Engineer: My target is a bacterial plasmid maintenance system killer protein: MEIEFADDDLDKLDHDPSFDAGFGPDIVRGFCKALWALRAAVDQRDLYRGGLRFEKLQGRRGHQHSVRLTKQWRLIIEIVTDNEGTRLRVIEITDYH

My starting design is an 80-residue minibinder: LPKSEDLTREELIRRAEELYLERESHTGMIKAFKRQIEKRKPGNRNRNILEELVVEGTEGRAAVIAQIAADKAMIEKLSQ

Structure prediction before any mutation:
């Protein structure tokens, strides 16, 4: 699926091997793995099955999904649909404890 | 996942349909990762990540195939 970034640091983190945005190496590796899996998904249904294991967030965050990066860290994603189609917006890396 | 013997025939049929789709998802993603591996030299960070994703996807696909076989066997048993 097509990917866009809400934050330029996340975009740089995806494609610059020398940049870590202040995250540890296991979080950075998990982020890059997640991005490759998101790119490889054919459509929205692939996001919920296959290897991705998307989780829709509850309550006021119900427009957002999470992907696990590590035991304690999550990647937050929004699914954007408009007249140009459906794409994934990478929002943030967050500590979920 | 619930074991095949813990599901009704109707539940097994619905699960088999979902498992077929999951198998195809793994297949497509594995192919996509392999194409990206071919573009990169050994030792490249992204190549190493993609190789790991192929291994994980292959294992996931094998588990799905095994579950499909078990569910189909149970559907057959419950249909007799």
């Amino acid at each position: 699926m097509e990917i866009e970034f809400a934050d330029d640091d996340l975009d740089k983190l995806d494609h610059d091997p020398s940049f870590d945005a202040g995250f540890g190496p296991d979080i950075v590796r998990g982020f890059c793995k997640a991005l490759w899996a998101l790119r490889a998904a054919v459509d929205q249904r692939d996001l919920y099955r296959g290897g991705l294991r998307f989780e829709k967030l509850q309550g006021r965050r119900g427009h957002q999904h999470s992907v696990r990066l590590t035991k304690q860290w999550r990647l937050i994603i929004e699914i954007v649909t408009d007249n140009e189609g459906t794409r994934l917006r990478v929002i943030e890396i967050t500590d979920y404890h | 996942l619930p074991k095949s013997e813990d599901l009704t025939r109707e539940e097994l049929i619905r699960r088999a349909e979902e498992l077929y789709l999951e198998r195809e998802s793994h297949t497509g993603m594995i192919k996509a990762f392999k194409r990206q591996i071919e573009k990169r030299k050994p030792g490249n960070r992204n190549r190493n990540i993609l190789e790991e994703l192929v291994v994980e996807g292959t294992e996931g696909r094998a588990a799905v195939i095994a579950q499909i076989a078990a569910d189909k066997a149970m559907i057959e048993k419950l249909s007799q």

Where does it sit?

Analyst: Two binder helices cover a mostly helical site, including the target's Lys33, Trp36, Ala37, Ala40, Asp46 and Arg49, plus loop residues Pro17 and Gly50. All structures and outcomes here are computed, not measured, so real binding may differ.

Engineer: Would you expect L50V to loosen this binder's hold on the target?

Analyst: Yes, the predicted hold loosens greatly. In binder helix 2, Leu50 rests against the target's Trp36. Valine still touches that ring, but binder Asn46 loses its hydrogen bond to it, perhaps because the shorter side chain shifts the packing.

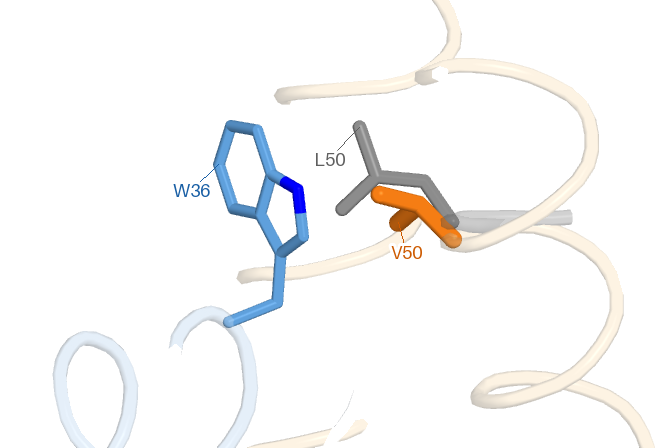
L50V beside target Trp36, with the old side chain gray, the new one orange and the target blue. Here and below, any dashes link polar atoms that lie close in one sampled model; the text follows the consensus of the predictions, so the two can differ.

Engineer: How does N46Y look for binding?

Analyst: Very poor; predicted binding deteriorates sharply. Asn46, in helix 2, both touches and hydrogen-bonds to the target's Trp36. With tyrosine, the candidate has no reliable placement, suggesting that a bulky ring cannot replace the compact amide.

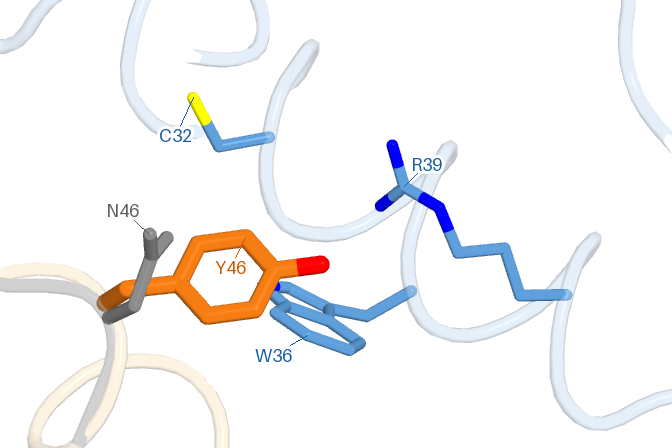
N46Y overlaid on the earlier pose, with target Cys32, Trp36 and Arg39.

Engineer: Tell me plainly whether H26Q helps or harms binding.

Analyst: It harms predicted binding. His26, in helix 1, lies against the target's Gly50, while flexible glutamine finds no lasting partner. Binder Phe33 also loses target Ala37. New hydrogen bonds from binder Arg45 to the target backbone at Leu13 and Asp16 apparently don't compensate.

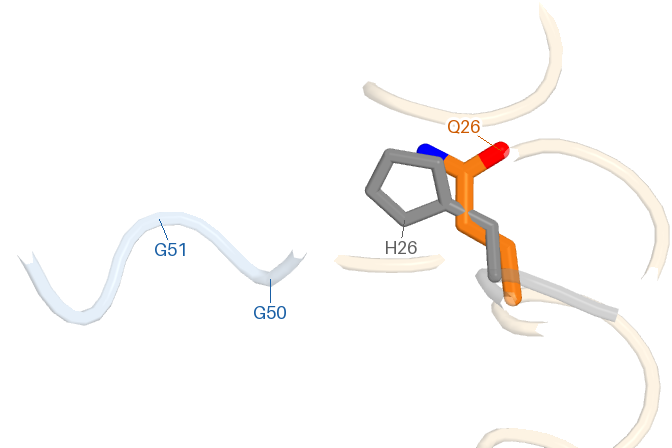
H26Q near target Gly50 and Gly51.

Engineer: Would ordering L21V give me a better binder than I have now?

Analyst: No, a worse one is predicted. Leu21, in helix 1, leans on the target's Arg49, which the shorter valine hardly reaches. Binder Met29 and Phe33 both lose target Ala37, so leucine may help seat the helix.

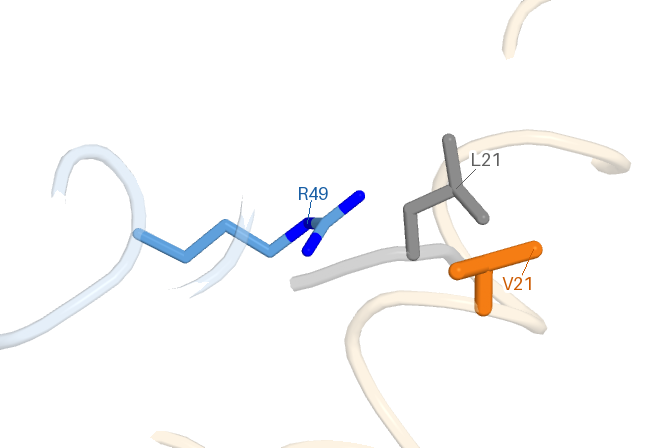
L21V beside target Arg49.

Engineer: Does the binder bind the target better with L53G?

Analyst: No, it is predicted to bind far worse. Leu53, in helix 2, lies along the target's Lys33. Glycine removes that side chain and tends to destabilize helices; either could explain why the candidate's placement becomes uncertain.

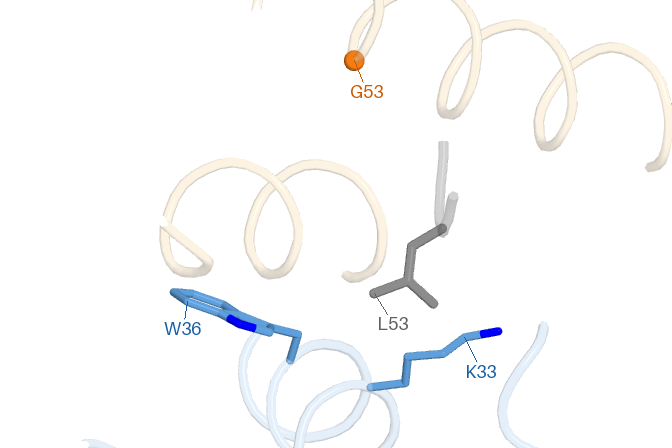
L53G overlaid on the earlier pose, with target Lys33 and Trp36.

Engineer: Does L50M tend to improve or spoil binding?

Analyst: It is expected to spoil it badly. Methionine touches the target's Trp36 as leucine does, so the contacts don't explain the drop.

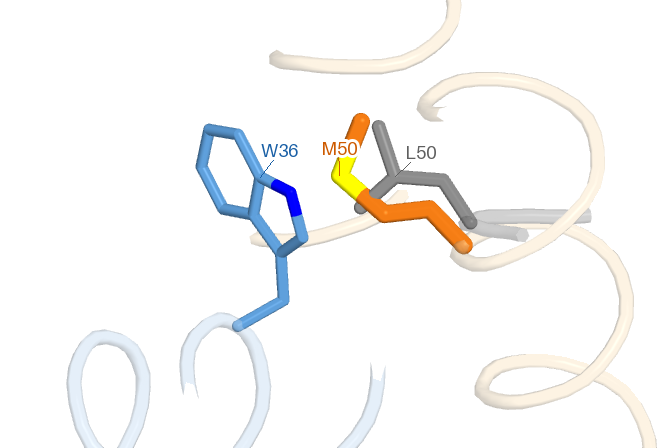
L50M beside target Trp36.

Engineer: Would you expect Q36M to loosen the hold?

Analyst: Yes, the modelled hold is far looser. The binder's Gln36, in helix 1, meets the target's Trp36. Methionine is similar in length, yet yields no dependable pose, so the polar amide may matter.

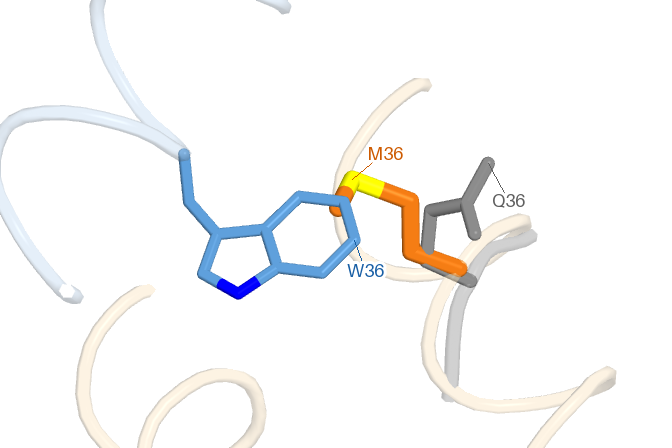
Q36M overlaid on the earlier pose, with target Trp36.

Engineer: How does E52Y look for binding?

Analyst: Poor; computed binding falls steeply. Glu52, in helix 2, forms salt bridges with the target's Arg29 and Lys33. Tyrosine touches Lys33 but cannot pair charges, which is the likely cost. Binder Leu21 also loses target Arg49.

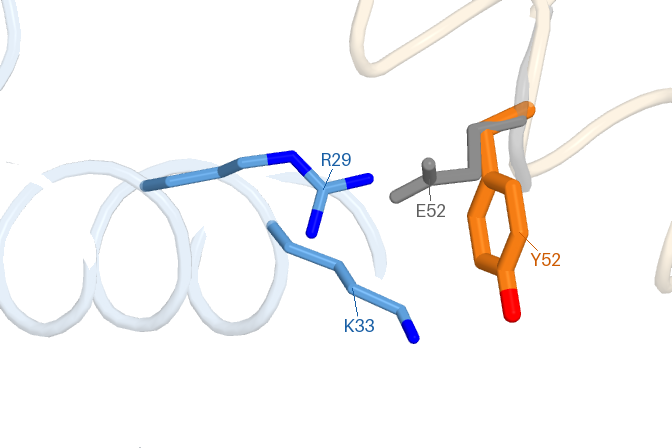
E52Y with target Arg29 and Lys33.

Engineer: Tell me plainly whether I49Y helps or harms.

Analyst: It severely harms predicted binding. Ile49, in helix 2, nestles against the target's Cys32 and Lys33. Tyrosine may be too large for that space, and the candidate has no clear docking position.

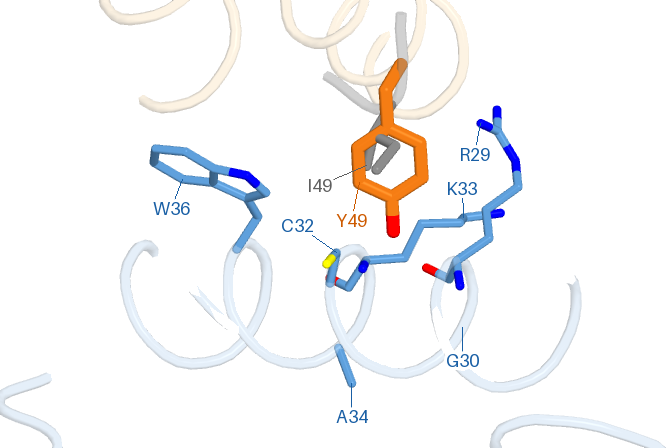
I49Y overlaid on the earlier pose, with target residues including Cys32, Lys33 and Trp36.

Engineer: Would ordering E22A give me a better binder?

Analyst: Yes, a better one is predicted. Glu22, in helix 1, only grazes the target's Arg49, as does alanine, so the contacts offer no explanation. Alanine's preference for helices may contribute. This candidate replaces the starting design as the incumbent, the one that edits build on.

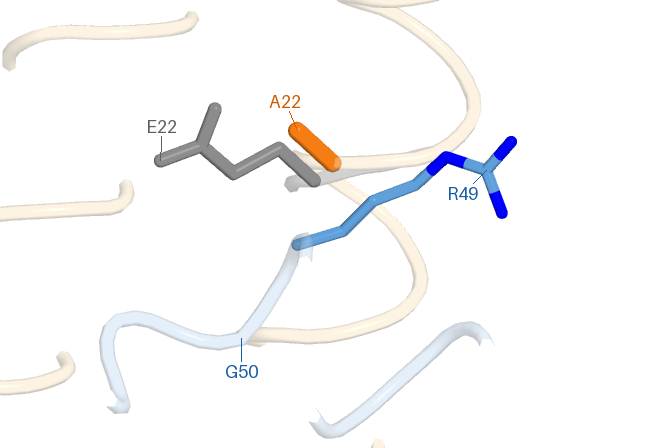
E22A near target Arg49 and Gly50.

Engineer: Does the binder bind better with R45F?

Analyst: Yes, modelled binding improves. Arg45, in helix 2, touches the target's Pro17 and hydrogen-bonds to its backbone. Phenylalanine gives up that bond but covers both Pro17 and Cys32, a nonpolar patch that plausibly suits a ring. Binder Phe33 and Leu53 also pick up contact with target Trp36 relative to the previous design. The incumbent now carries E22A and R45F.

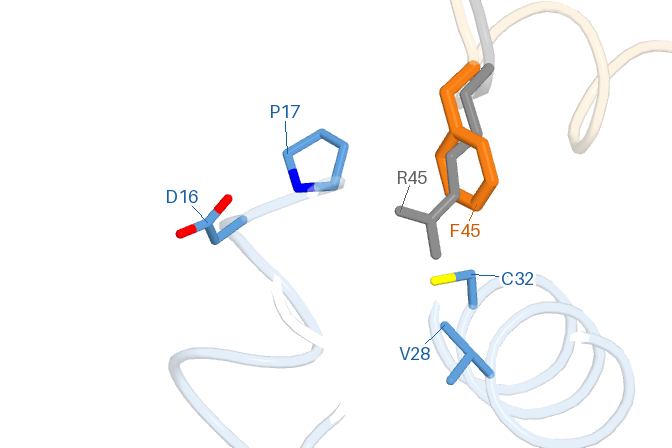
R45F with target Asp16, Pro17, Val28 and Cys32.

Engineer: Does L53W tend to improve or spoil binding?

Analyst: It spoils predicted binding severely. The incumbent's Leu53 touches both Lys33 and Trp36 on the target. Tryptophan leaves the pose in doubt, possibly by crowding them.

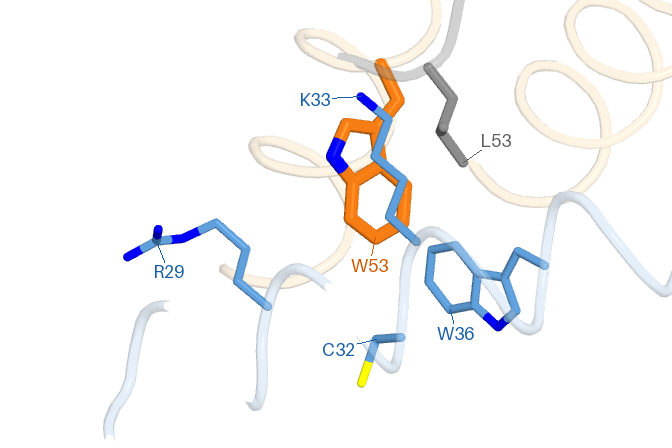
L53W with target Arg29, Cys32, Lys33 and Trp36.

Engineer: Would you expect L50Y to loosen the hold?

Analyst: Yes, the expected hold is much weaker. Leucine's contact with target Trp36 gives way to an uncertain pose. Since valine and methionine also fare badly, the position seems to need leucine's particular shape.

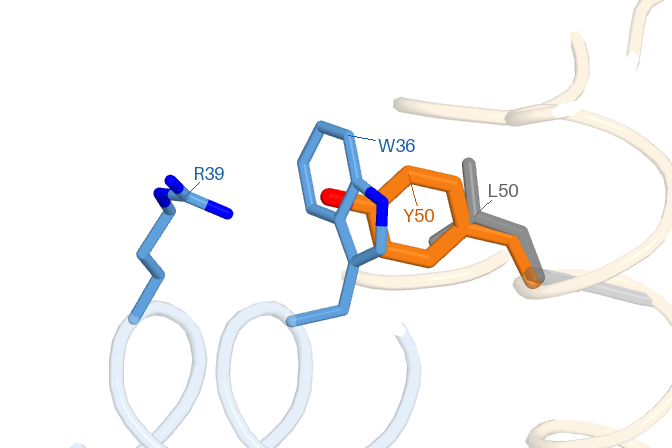
L50Y overlaid on the earlier pose, with target Trp36 and Arg39.

Engineer: How does S25R look for binding?

Analyst: Very poor; modelled binding deteriorates greatly. Ser25, in helix 1, hydrogen-bonds to the target's Asp46 and fits against both it and Arg49. Arginine could in principle pair with aspartate, but no convincing pose emerges. Its bulk, or repulsion from Arg49, may be responsible.

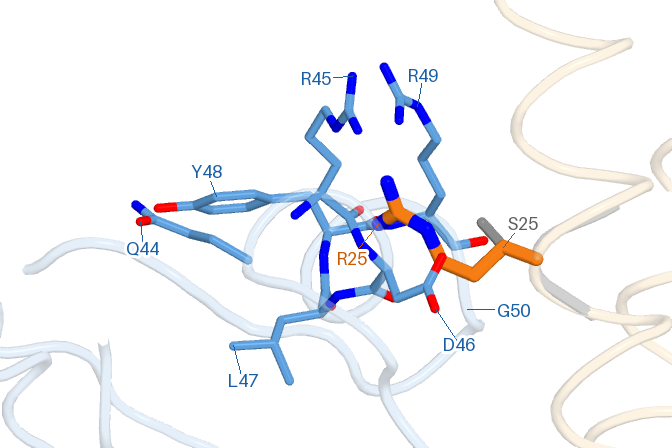
S25R overlaid on the earlier pose, with target residues including Asp46 and Arg49.

Engineer: Tell me plainly whether L53Q helps or harms.

Analyst: It harms computed binding greatly. Glutamine puts a polar group where leucine meets the target's Lys33 and Trp36, and the candidate cannot be placed reliably. Together with glycine and tryptophan, this suggests a need for a medium-sized hydrophobic side chain.

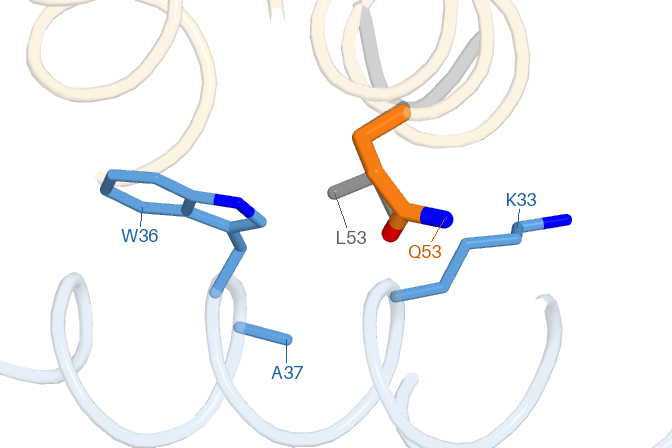
L53Q overlaid on the earlier pose, with target Lys33, Trp36 and Ala37.

Engineer: Would ordering S25T give me a better binder?

Analyst: No, an equivalent one is predicted. Threonine also has a hydroxyl, and it keeps the hydrogen bond to target Asp46 and the contacts with Asp46 and Arg49. The incumbent retains serine.

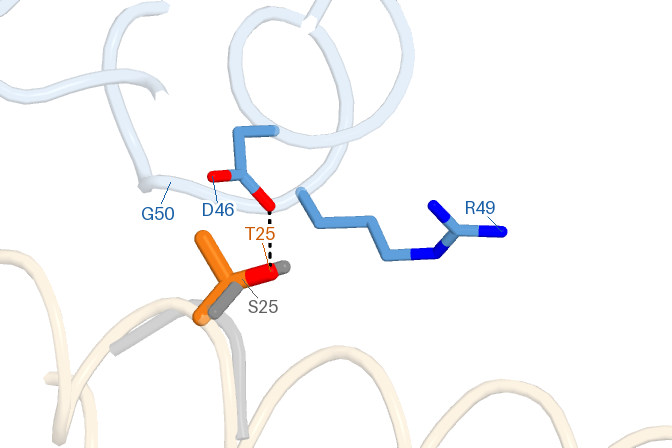
S25T with target Asp46, Arg49 and Gly50.

Engineer: Does the binder bind better with G57Y?

Analyst: Yes, predicted binding is better. Gly57, in helix 2, makes no consistent contact, whereas tyrosine reaches the target's Gly50. Binder Met29 gains target Ala41 and Asp46, while binder His26 leaves Gly50 and Ser25 keeps only its hydrogen bond with Asp46. The gain may come from covering the loop, steadying the helix, or both. The edit joins the incumbent.

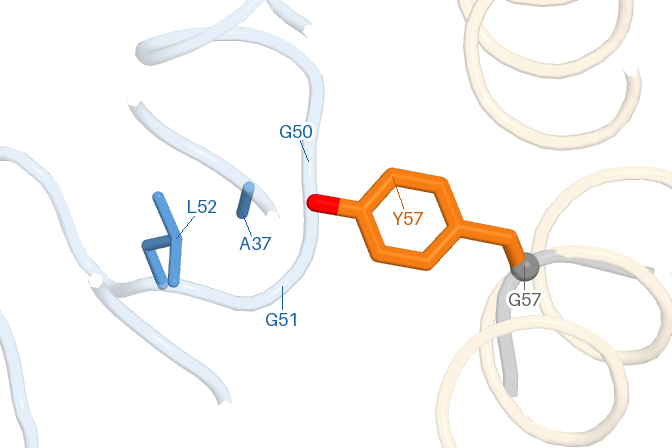
G57Y with target Ala37, Gly50, Gly51 and Leu52.

Engineer: Which design comes out best overall?

Analyst: The one carrying E22A, R45F and G57Y, which has a confidently modelled interface and is predicted to bind far better than the start: LPKSEDLTREELIRRAEELYLARESHTGMIKAFKRQIEKRKPGNFNRNILEELVVEYTEGRAAVIAQIAADKAMIEKLSQ

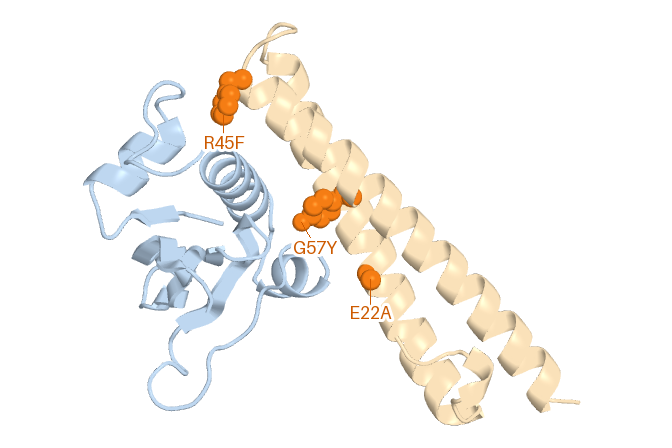
The final complex, with the target pale blue, the binder pale orange and the E22A, R45F and G57Y side chains as orange spheres.

Engineer: What does this target want from a binder?

Analyst: The predictions favor a close fit around the target's Trp36, supplied by binder Phe33, Gln36, Arg40, Asn46, Leu50 and Leu53. Among the side chains compared, amides do best at 36 and 46, leucine at 50 and 53, and isoleucine at nearby 49. Binder Met29, Ala32 and Phe33 cover the target's alanine patch, though no edit probes them.

For the target's charged residues, the predictions favor a small hydroxyl side chain at binder position 25 facing Asp46, leucine at 21 against Arg49, and glutamate at 52 by Lys33. Binder Glu18 and Glu56 add salt bridges to Arg49 and Lys33, respectively. They also favor alanine at 22, and aromatic rings at 45, against target Pro17 and Cys32, and at 57, against target Gly50.

They argue against shortening the interface leucines, giving up the charge at 52, using glutamine at 26 or 53 or methionine at 36 or 50, and forcing bulky side chains into 25, 46, 49, 50 or 53.